# Side-chain chemistry at a minibinder interface with SecB

An exposed strand edge poses a mixed chemical problem: its backbone offers hydrogen bonds, while the side chains around it range from oily to charged. The site considered here, on the preprotein translocase subunit SecB from Thermoanaerobacteraceae, combines such a strand with a short helix and a hydrophobic loop. All structures and binding effects described below come from computation, and none has been measured.

Target sequence: MEDNYKEMIKNIELVNIYLSKLNCIRTSDHKKLLQGINVNFNHNFELGELRGDNFDCKASFNVKGVKEDIEILEINAEFIATYHLENASNIDKELIDKFVKINLPLNVWPYGRELISSMTVRMGLPPLILSTYKIV

Starting 92-residue minibinder: SNAGNMRYTSAQIVEAFFKQLLARIKDEGDRKQALADLKILRKLHAEIDALKKKGSKKSLKIAAEKEAKVKKIYDKNVDLYDKIVAEEAAAQ

Co-folded model of the target and the binder:
Amino acid sequence: MEDNYKEMIKNIELVNIYLSKLNCIRTSDHKKLLQGINVNFNHNFELGELRGDNFDCKASFNVKGVKEDIEILEINAEFIATYHLENASNIDKELIDKFVKINLPLNVWPYGRELISSMTVRMGLPPLILSTYKIV
Amino acid sequence: SNAGNMRYTSAQIVEAFFKQLLARIKDEGDRKQALADLKILRKLHAEIDALKKKGSKKSLKIAAEKEAKVKKIYDKNVDLYDKIVAEEAAAQ
Repeated sequence: MEDNYKEMIKNIELVNIYLSKLNCIRTSDHKKLLQGINVNFNHNFELGELRGDNFDCKASFNVKGVKEDIEILEINAEFIATYHLENASNIDKELIDKFVKINLPLNVWPYGRELISSMTVRMGLPPLILSTYKIV
Repeated sequence: SNAGNMRYTSAQIVEAFFKQLLARIKDEGDRKQALADLKILRKLHAEIDALKKKGSKKSLKIAAEKEAKVKKIYDKNVDLYDKIVAEEAAAQ
């Protein structure tokens, strides 16, 4: 597994990342903003289509702030990352699943971080900064 | 996992809100008062931070009183913002 994985990732190239979905909502109630807002962050990274020499991955980022059962802010974003890997459709799926779990986040996290920061500013809020991605 | 919590501080919210308010004020008297209020809010936040760093029961009580002052001044300026928006709508 480890040696086959290392060999596979040597041959994988990231060829495209694009934003496929975006939804942003903020409250118009400026008084609620001052009361201290805890913002929950969640993500979901998963394998998409395998086609010949390419495979897609989906990277979803969700930011949600709620105060007294009122939605203060929400950002939902989905990126599609396309990777080139010769004969990807014939590769052991366990190896690709490991890539999605271990390596994909490293490639897409900066995109999620930038989007969340820039969108909060556009929404008239201070920039919201994702922490670093932790590999554990 | 990498799921996590993030937090906006009161100081961050005040700065972001006053950017929006000040950009919208046309009356010079209102603008002068809002700028004065922002200076007071910045000072209160600095005092609150210092009191919380001390951490004694007495210091935390005074910090809470100053936080109530922050809310009162901030909410007054939100009321001004709402008034300006309402006046703009009525002028159409």

In the starting model, binder Gly4, Met6 and Tyr8 pair through their backbones with target Phe41, Val39 and Ile37. The binder's first helix lies against the target's Gly124–Pro126 loop, and its third helix meets target His30, Lys31 and Leu34. Each mutant is built on and compared with the working design, meaning the best one found up to that point.

## The amino terminus and first helix

The mutant carrying S1N and A3N ranks higher than the start and becomes the working design. Binder Ala3 only grazed target Phe41 and Asn42, whereas Asn3 rests against Asn42 and hydrogen bonds to it and to the His43 backbone. Binder Asn1 merely brushes His43. The amide at position 3 is therefore the likelier source of the gain, although neither mutation is tested alone.

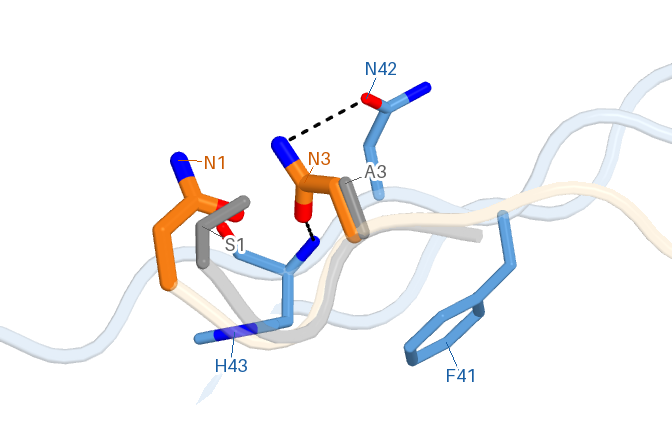
The S1N and A3N mutations near target Phe41, Asn42 and His43, with old side chains in gray, new ones in orange and target residues in blue. Each close-up shows one of several predicted models, with close polar atoms joined by dashes; only those that persist from model to model count as bonds in the text.

I13R is predicted to destabilize the complex severely and is discarded. Binder Ile13 lay against target Leu33, and with arginine there the binder can no longer be placed reliably. A long, charged side chain is probably hard to accommodate in this nonpolar spot.

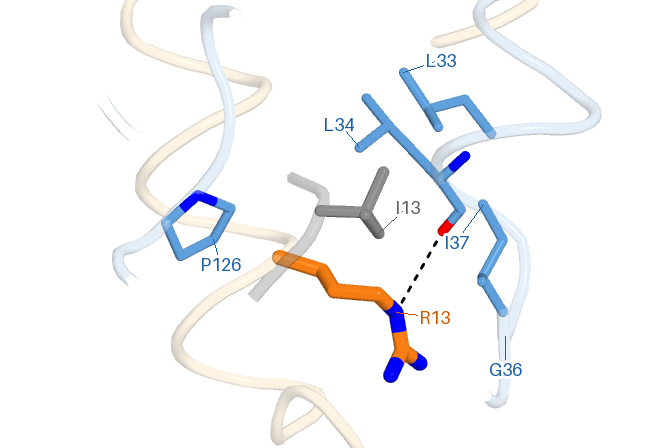
I13R beside target Leu33, Leu34, Ile37 and Pro126.

F17K ranks lower, so phenylalanine stays. Binder Lys17 keeps contact with target His30 and even adds a hydrogen bond to it. However, binder Tyr74 loses its packing against His30, and binder Gln20 its bond to the target Gly124 backbone. Despite small gains along the strand, the result suggests that the aromatic ring supports this region better than a flexible cation does.

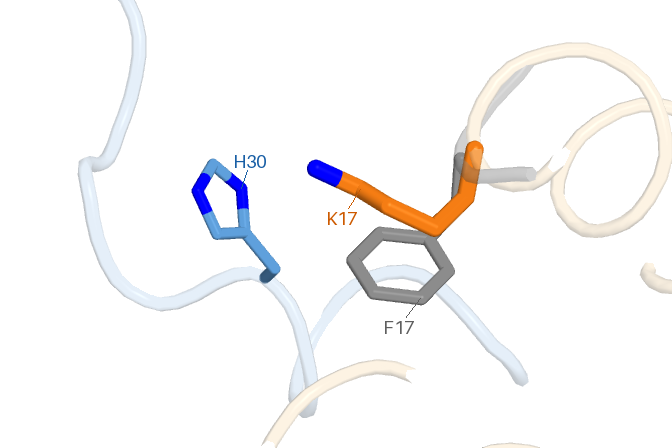
F17K next to target His30.

## The paired strand and its flanks

Together, N2E and Y8R are predicted to diminish binding sharply, and neither is kept. Binder Asn2 had nestled among target His43, Trp109, Tyr133 and Lys134, while binder Tyr8 covered target Ile37, Leu125, Pro126 and Leu128. The mutant yields no dependable bound arrangement. Arginine on that hydrophobic patch is a plausible cause, but the glutamate may also contribute.

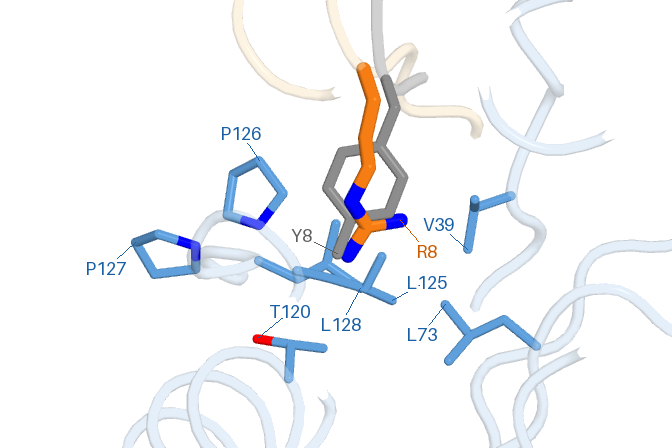
Y8R among target Val39, Leu125, Pro126 and Leu128.

M6Y is predicted to boost binding and enters the working design. Like methionine, binder Tyr6 pairs with the target Val39 backbone and lies against Phe41, Leu128 and Leu130. It also hydrogen bonds to the backbone of target Ser131. Tyrosine seems to suit a hydrophobic groove with a polar rim, since its ring can fill the groove while its hydroxyl finds a partner.

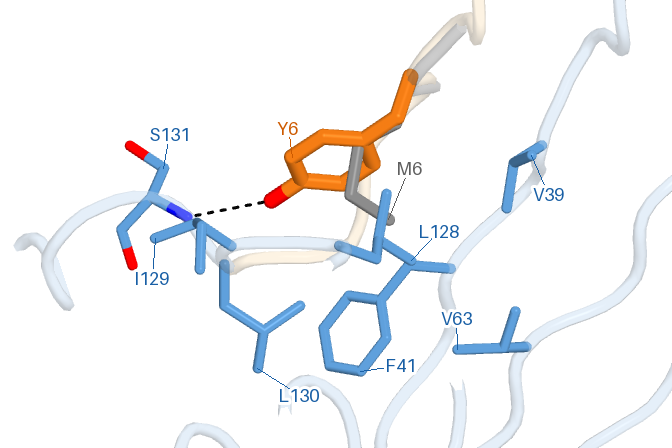
M6Y with target Val39, Phe41, Leu128, Leu130 and Ser131.

With D49E and D75Y, the design ranks higher, and both mutations are carried forward. Binder position 49 makes no lasting contact with the target in either form. Binder Tyr75 leans on target Lys31, as the aspartate did, and may offer more surface to the lysine's aliphatic stem. Meanwhile, binder Ile13 exchanges target Pro126 for Ile37. These contacts do not clearly explain the gain.

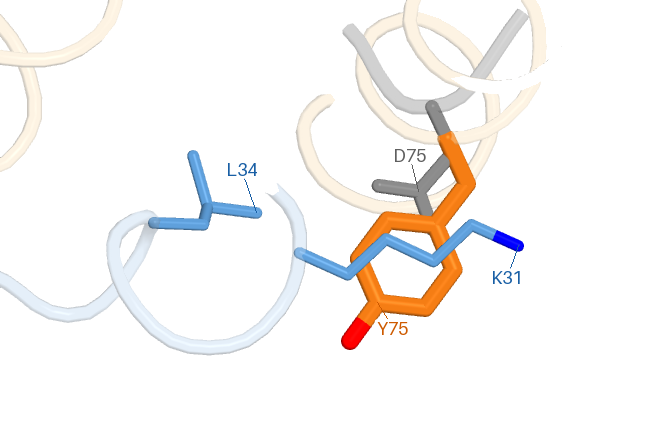
D75Y near target Lys31 and Leu34.

Combining N3L with R7K is predicted to destabilize the complex greatly, and the pair is dropped. Binder Leu3 still touches target Asn42 but cannot form the amide's hydrogen bonds. Binder Arg7 had bonded to target Asn38 and the Gln35 backbone, whereas Lys7 only skims Ile37 and Asn38. Lysine preserves the charge but lacks arginine's spread of hydrogen-bond donors. Polar contacts are lost at both positions, so either mutation could account for the decline.

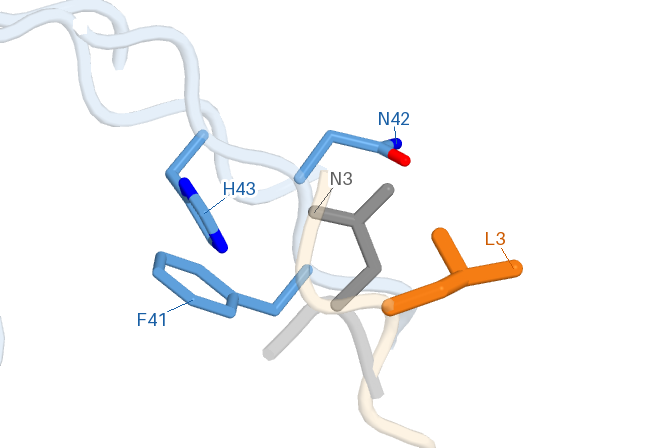
N3L beside target Phe41, Asn42 and His43.

The pair Y8I and R24K is predicted to stabilize the complex and joins the working design. Binder Ile8 retains backbone pairing with target Ile37 and contact with Ile37, Val39 and Pro126. It gives up tyrosine's reach to Leu125 and Leu128 and the hydrogen bond to the Pro126 backbone. Binder position 24 stays clear of the target throughout. Lost contacts do not explain an improvement, though β-branched isoleucine favors strand geometry and may fit more comfortably.

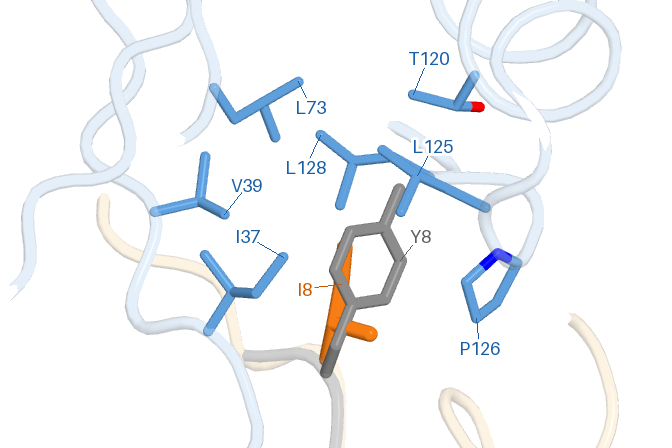
Y8I among target Ile37, Val39, Leu125, Pro126 and Leu128.

N5D leaves predicted binding essentially unchanged and is not adopted. Binder Asp5 hydrogen bonds to target Asn40 just as asparagine did, and the added negative charge brings no evident benefit or cost.

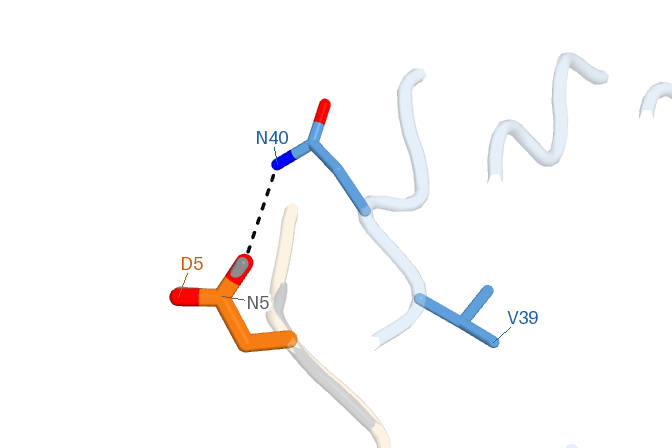
N5D next to target Val39 and Asn40.

## The helical face and the amino-terminal loop

The F17S and Q20Y mutant ranks far lower and is set aside. Binder Ser17 hardly reaches target His30, and binder Tyr20 abandons glutamine's contact and hydrogen bond with target Gly124. Binder Ala16 also loses target Leu125, while binder Val70 and Lys71 lose target Leu34. Both helices appear to sit less snugly, though the two mutations' shares cannot be separated.

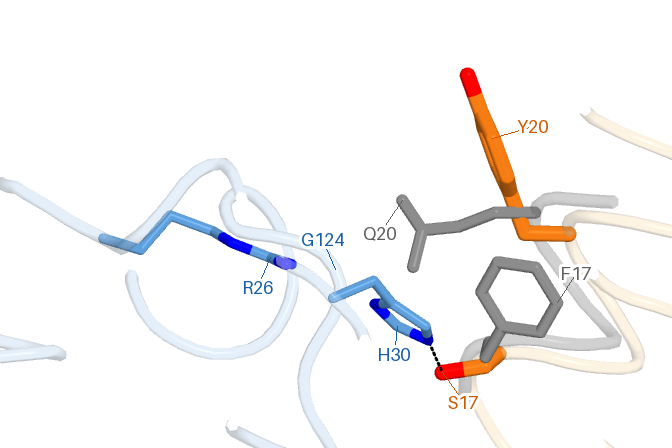
F17S and Q20Y with target Arg26, His30 and Gly124.

V14F with A16N is predicted to diminish binding, leaving the working design as it is. Binder Phe14 lacks even valine's marginal contact with target Leu34. Binder Asn16 maintains alanine's contacts with target Leu125 and Pro126 and adds a bond to the Gly124 backbone. The contacts offer little explanation, but asparagine is a poorer helix former than alanine and is costlier to bury against nonpolar groups.

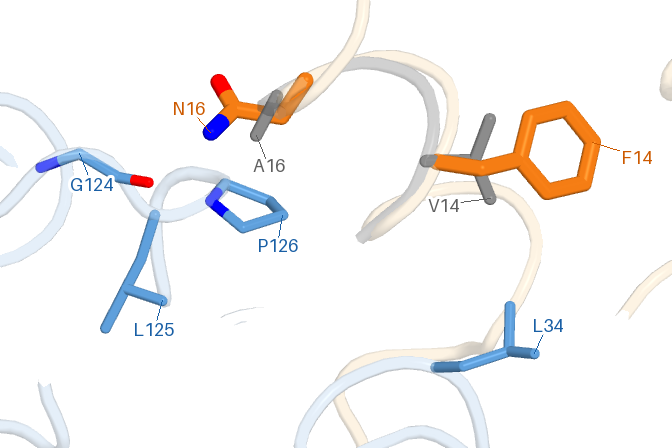
V14F and A16N near target Leu34, Gly124, Leu125 and Pro126.

A large drop in predicted binding follows N2S and Y74W, and neither is retained. Binder Ser2 preserves the hydrogen bonds to target His43 and Lys134 but no longer rests against Lys134. Binder Trp74 reproduces tyrosine's contacts with target His30 and Leu34, while nearby binder Val70 loses Leu34. Such modest changes do not account for so large an effect, although the bulkier indole might crowd the helical interface.

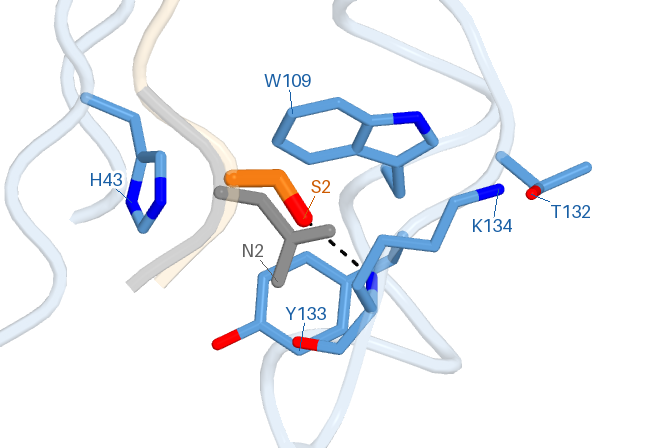
N2S among target His43, Trp109, Tyr133 and Lys134.

Y74F ranks about level with the working design, which keeps its tyrosine. Binder Phe74 stays against target Leu34 but loses both the contact with target His30 and the hydrogen bond to its backbone. The hydroxyl thus appears dispensable when a ring of similar size still covers Leu34.

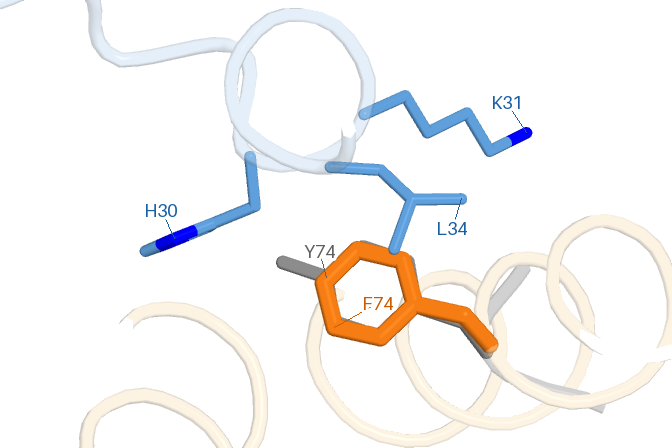
Y74F beside target His30, Lys31 and Leu34.

## The strand and neighboring helices

Introducing I8F and Q12Y is predicted to destabilize the complex, so the earlier residues remain. Binder Phe8 keeps isoleucine's contacts and extends to target Leu125 and Leu128, while binder Tyr12 touches target Pro126 as glutamine did. Broader contact is again no guide to rank. Two rings around Pro126 may be too bulky, or position 8 may simply prefer a compact side chain.

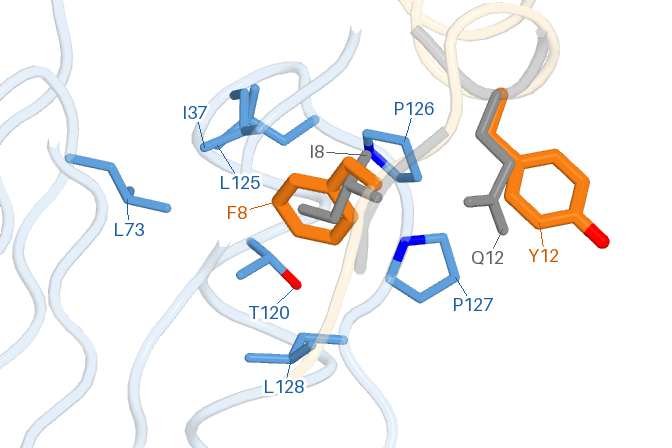
I8F and Q12Y around target Ile37, Leu125, Pro126 and Leu128.

N5K makes no appreciable difference to predicted binding and is not carried forward. Binder Lys5 loses the hydrogen bond to target Asn40 and only brushes that residue and Val39. With amide, acid and base ranking alike here, the bond seems to contribute little.

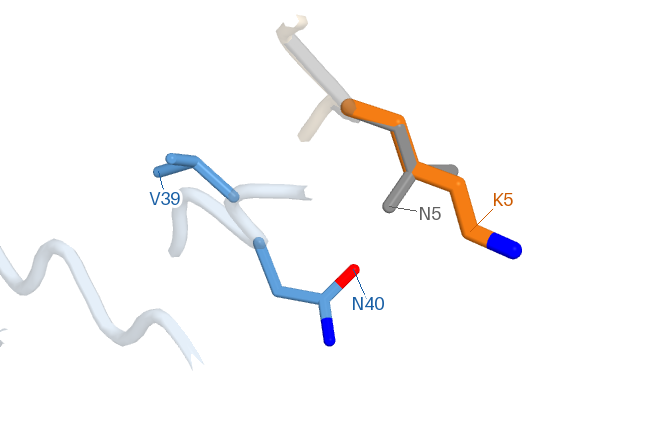
N5K next to target Val39 and Asn40.

The mutant with N3S and Y75Q ranks lower and is not kept. Binder Ser3 still bonds to target Asn42 but loses the link to the His43 backbone, perhaps because it is shorter. Binder Gln75 remains against target Lys31, without an aromatic face to offer. Both positions changed in earlier gains, and either could underlie this loss.

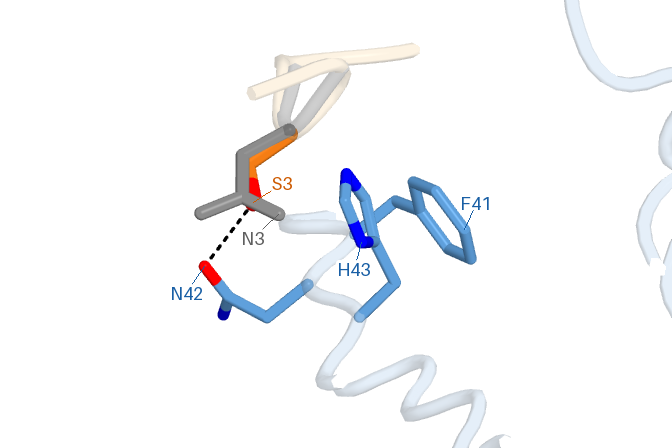
N3S beside target Phe41, Asn42 and His43.

R7K together with Y74R is predicted to diminish binding greatly, and both are discarded. Binder Lys7 again forfeits the hydrogen bonds to target Gln35 and Asn38. Binder Arg74 leaves target His30 and bonds to the Leu34 backbone instead. Binder Val70 and Lys71 lose Leu34 as binder Ile13 and Val14 gain it, suggesting that the helices shift. Both mutants containing R7K fare poorly, which implicates that mutation without isolating it.

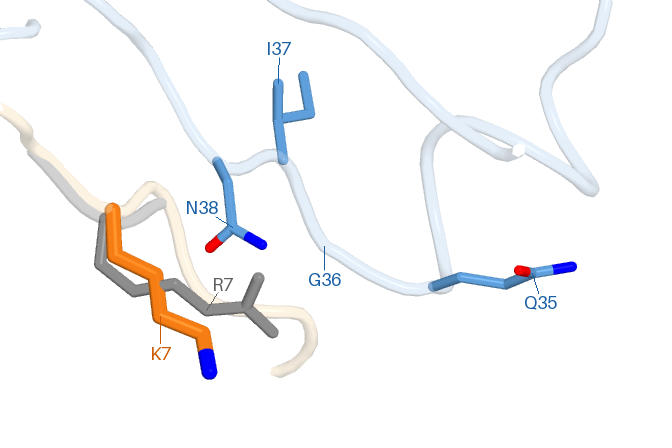
R7K along target Gln35, Gly36, Ile37 and Asn38.

## What the site asks of a binder

The best design overall carries S1N, A3N, M6Y, Y8I, R24K, D49E and D75Y. It ranks far higher than the start, and its interface is modelled with confidence.

Final sequence: NNNGNYRITSAQIVEAFFKQLLAKIKDEGDRKQALADLKILRKLHAEIEALKKKGSKKSLKIAAEKEAKVKKIYYKNVDLYDKIVAEEAAAQ

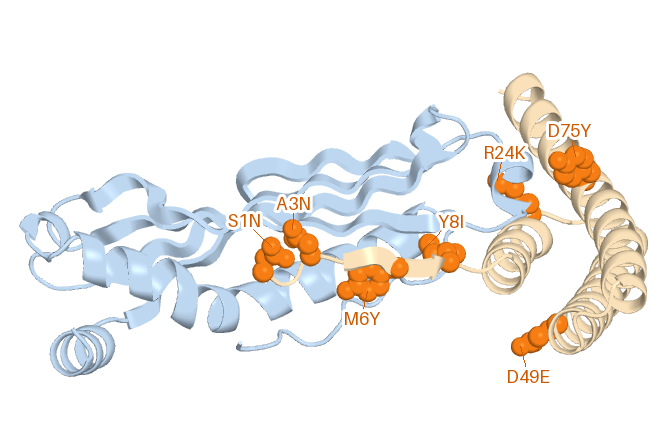
The whole final complex, with the target in pale blue, the binder in pale orange and side chains that differ from the start as orange spheres.

The predictions favor a binder strand paired with target Ile37, Val39 and Phe41. Tyrosine at binder position 6 has the most direct support, covering target Phe41, Leu128 and Leu130 while bonding to the Ser131 backbone. Paired mutations point to a compact hydrophobe at position 8, arginine at position 7 to span target Gln35 and Asn38, and asparagines at positions 2 and 3 for the polar groups around target Asn42, His43 and Lys134. Binder position 5 tolerates either charge.

On the helices, the predictions favor nonpolar Ile13 against target Leu33, aromatic Phe17 against target His30, and tyrosine or phenylalanine at binder position 74 over target Leu34. Less certainly, they favor binder Ala16 and Gln20 beside the target's Gly124–Pro126 loop and binder Tyr75 against target Lys31. They argue against positive charge at binder positions 13 and 17, and probably at 8 and 74, and against adding bulk or hydrogen bonds at the expense of a close fit.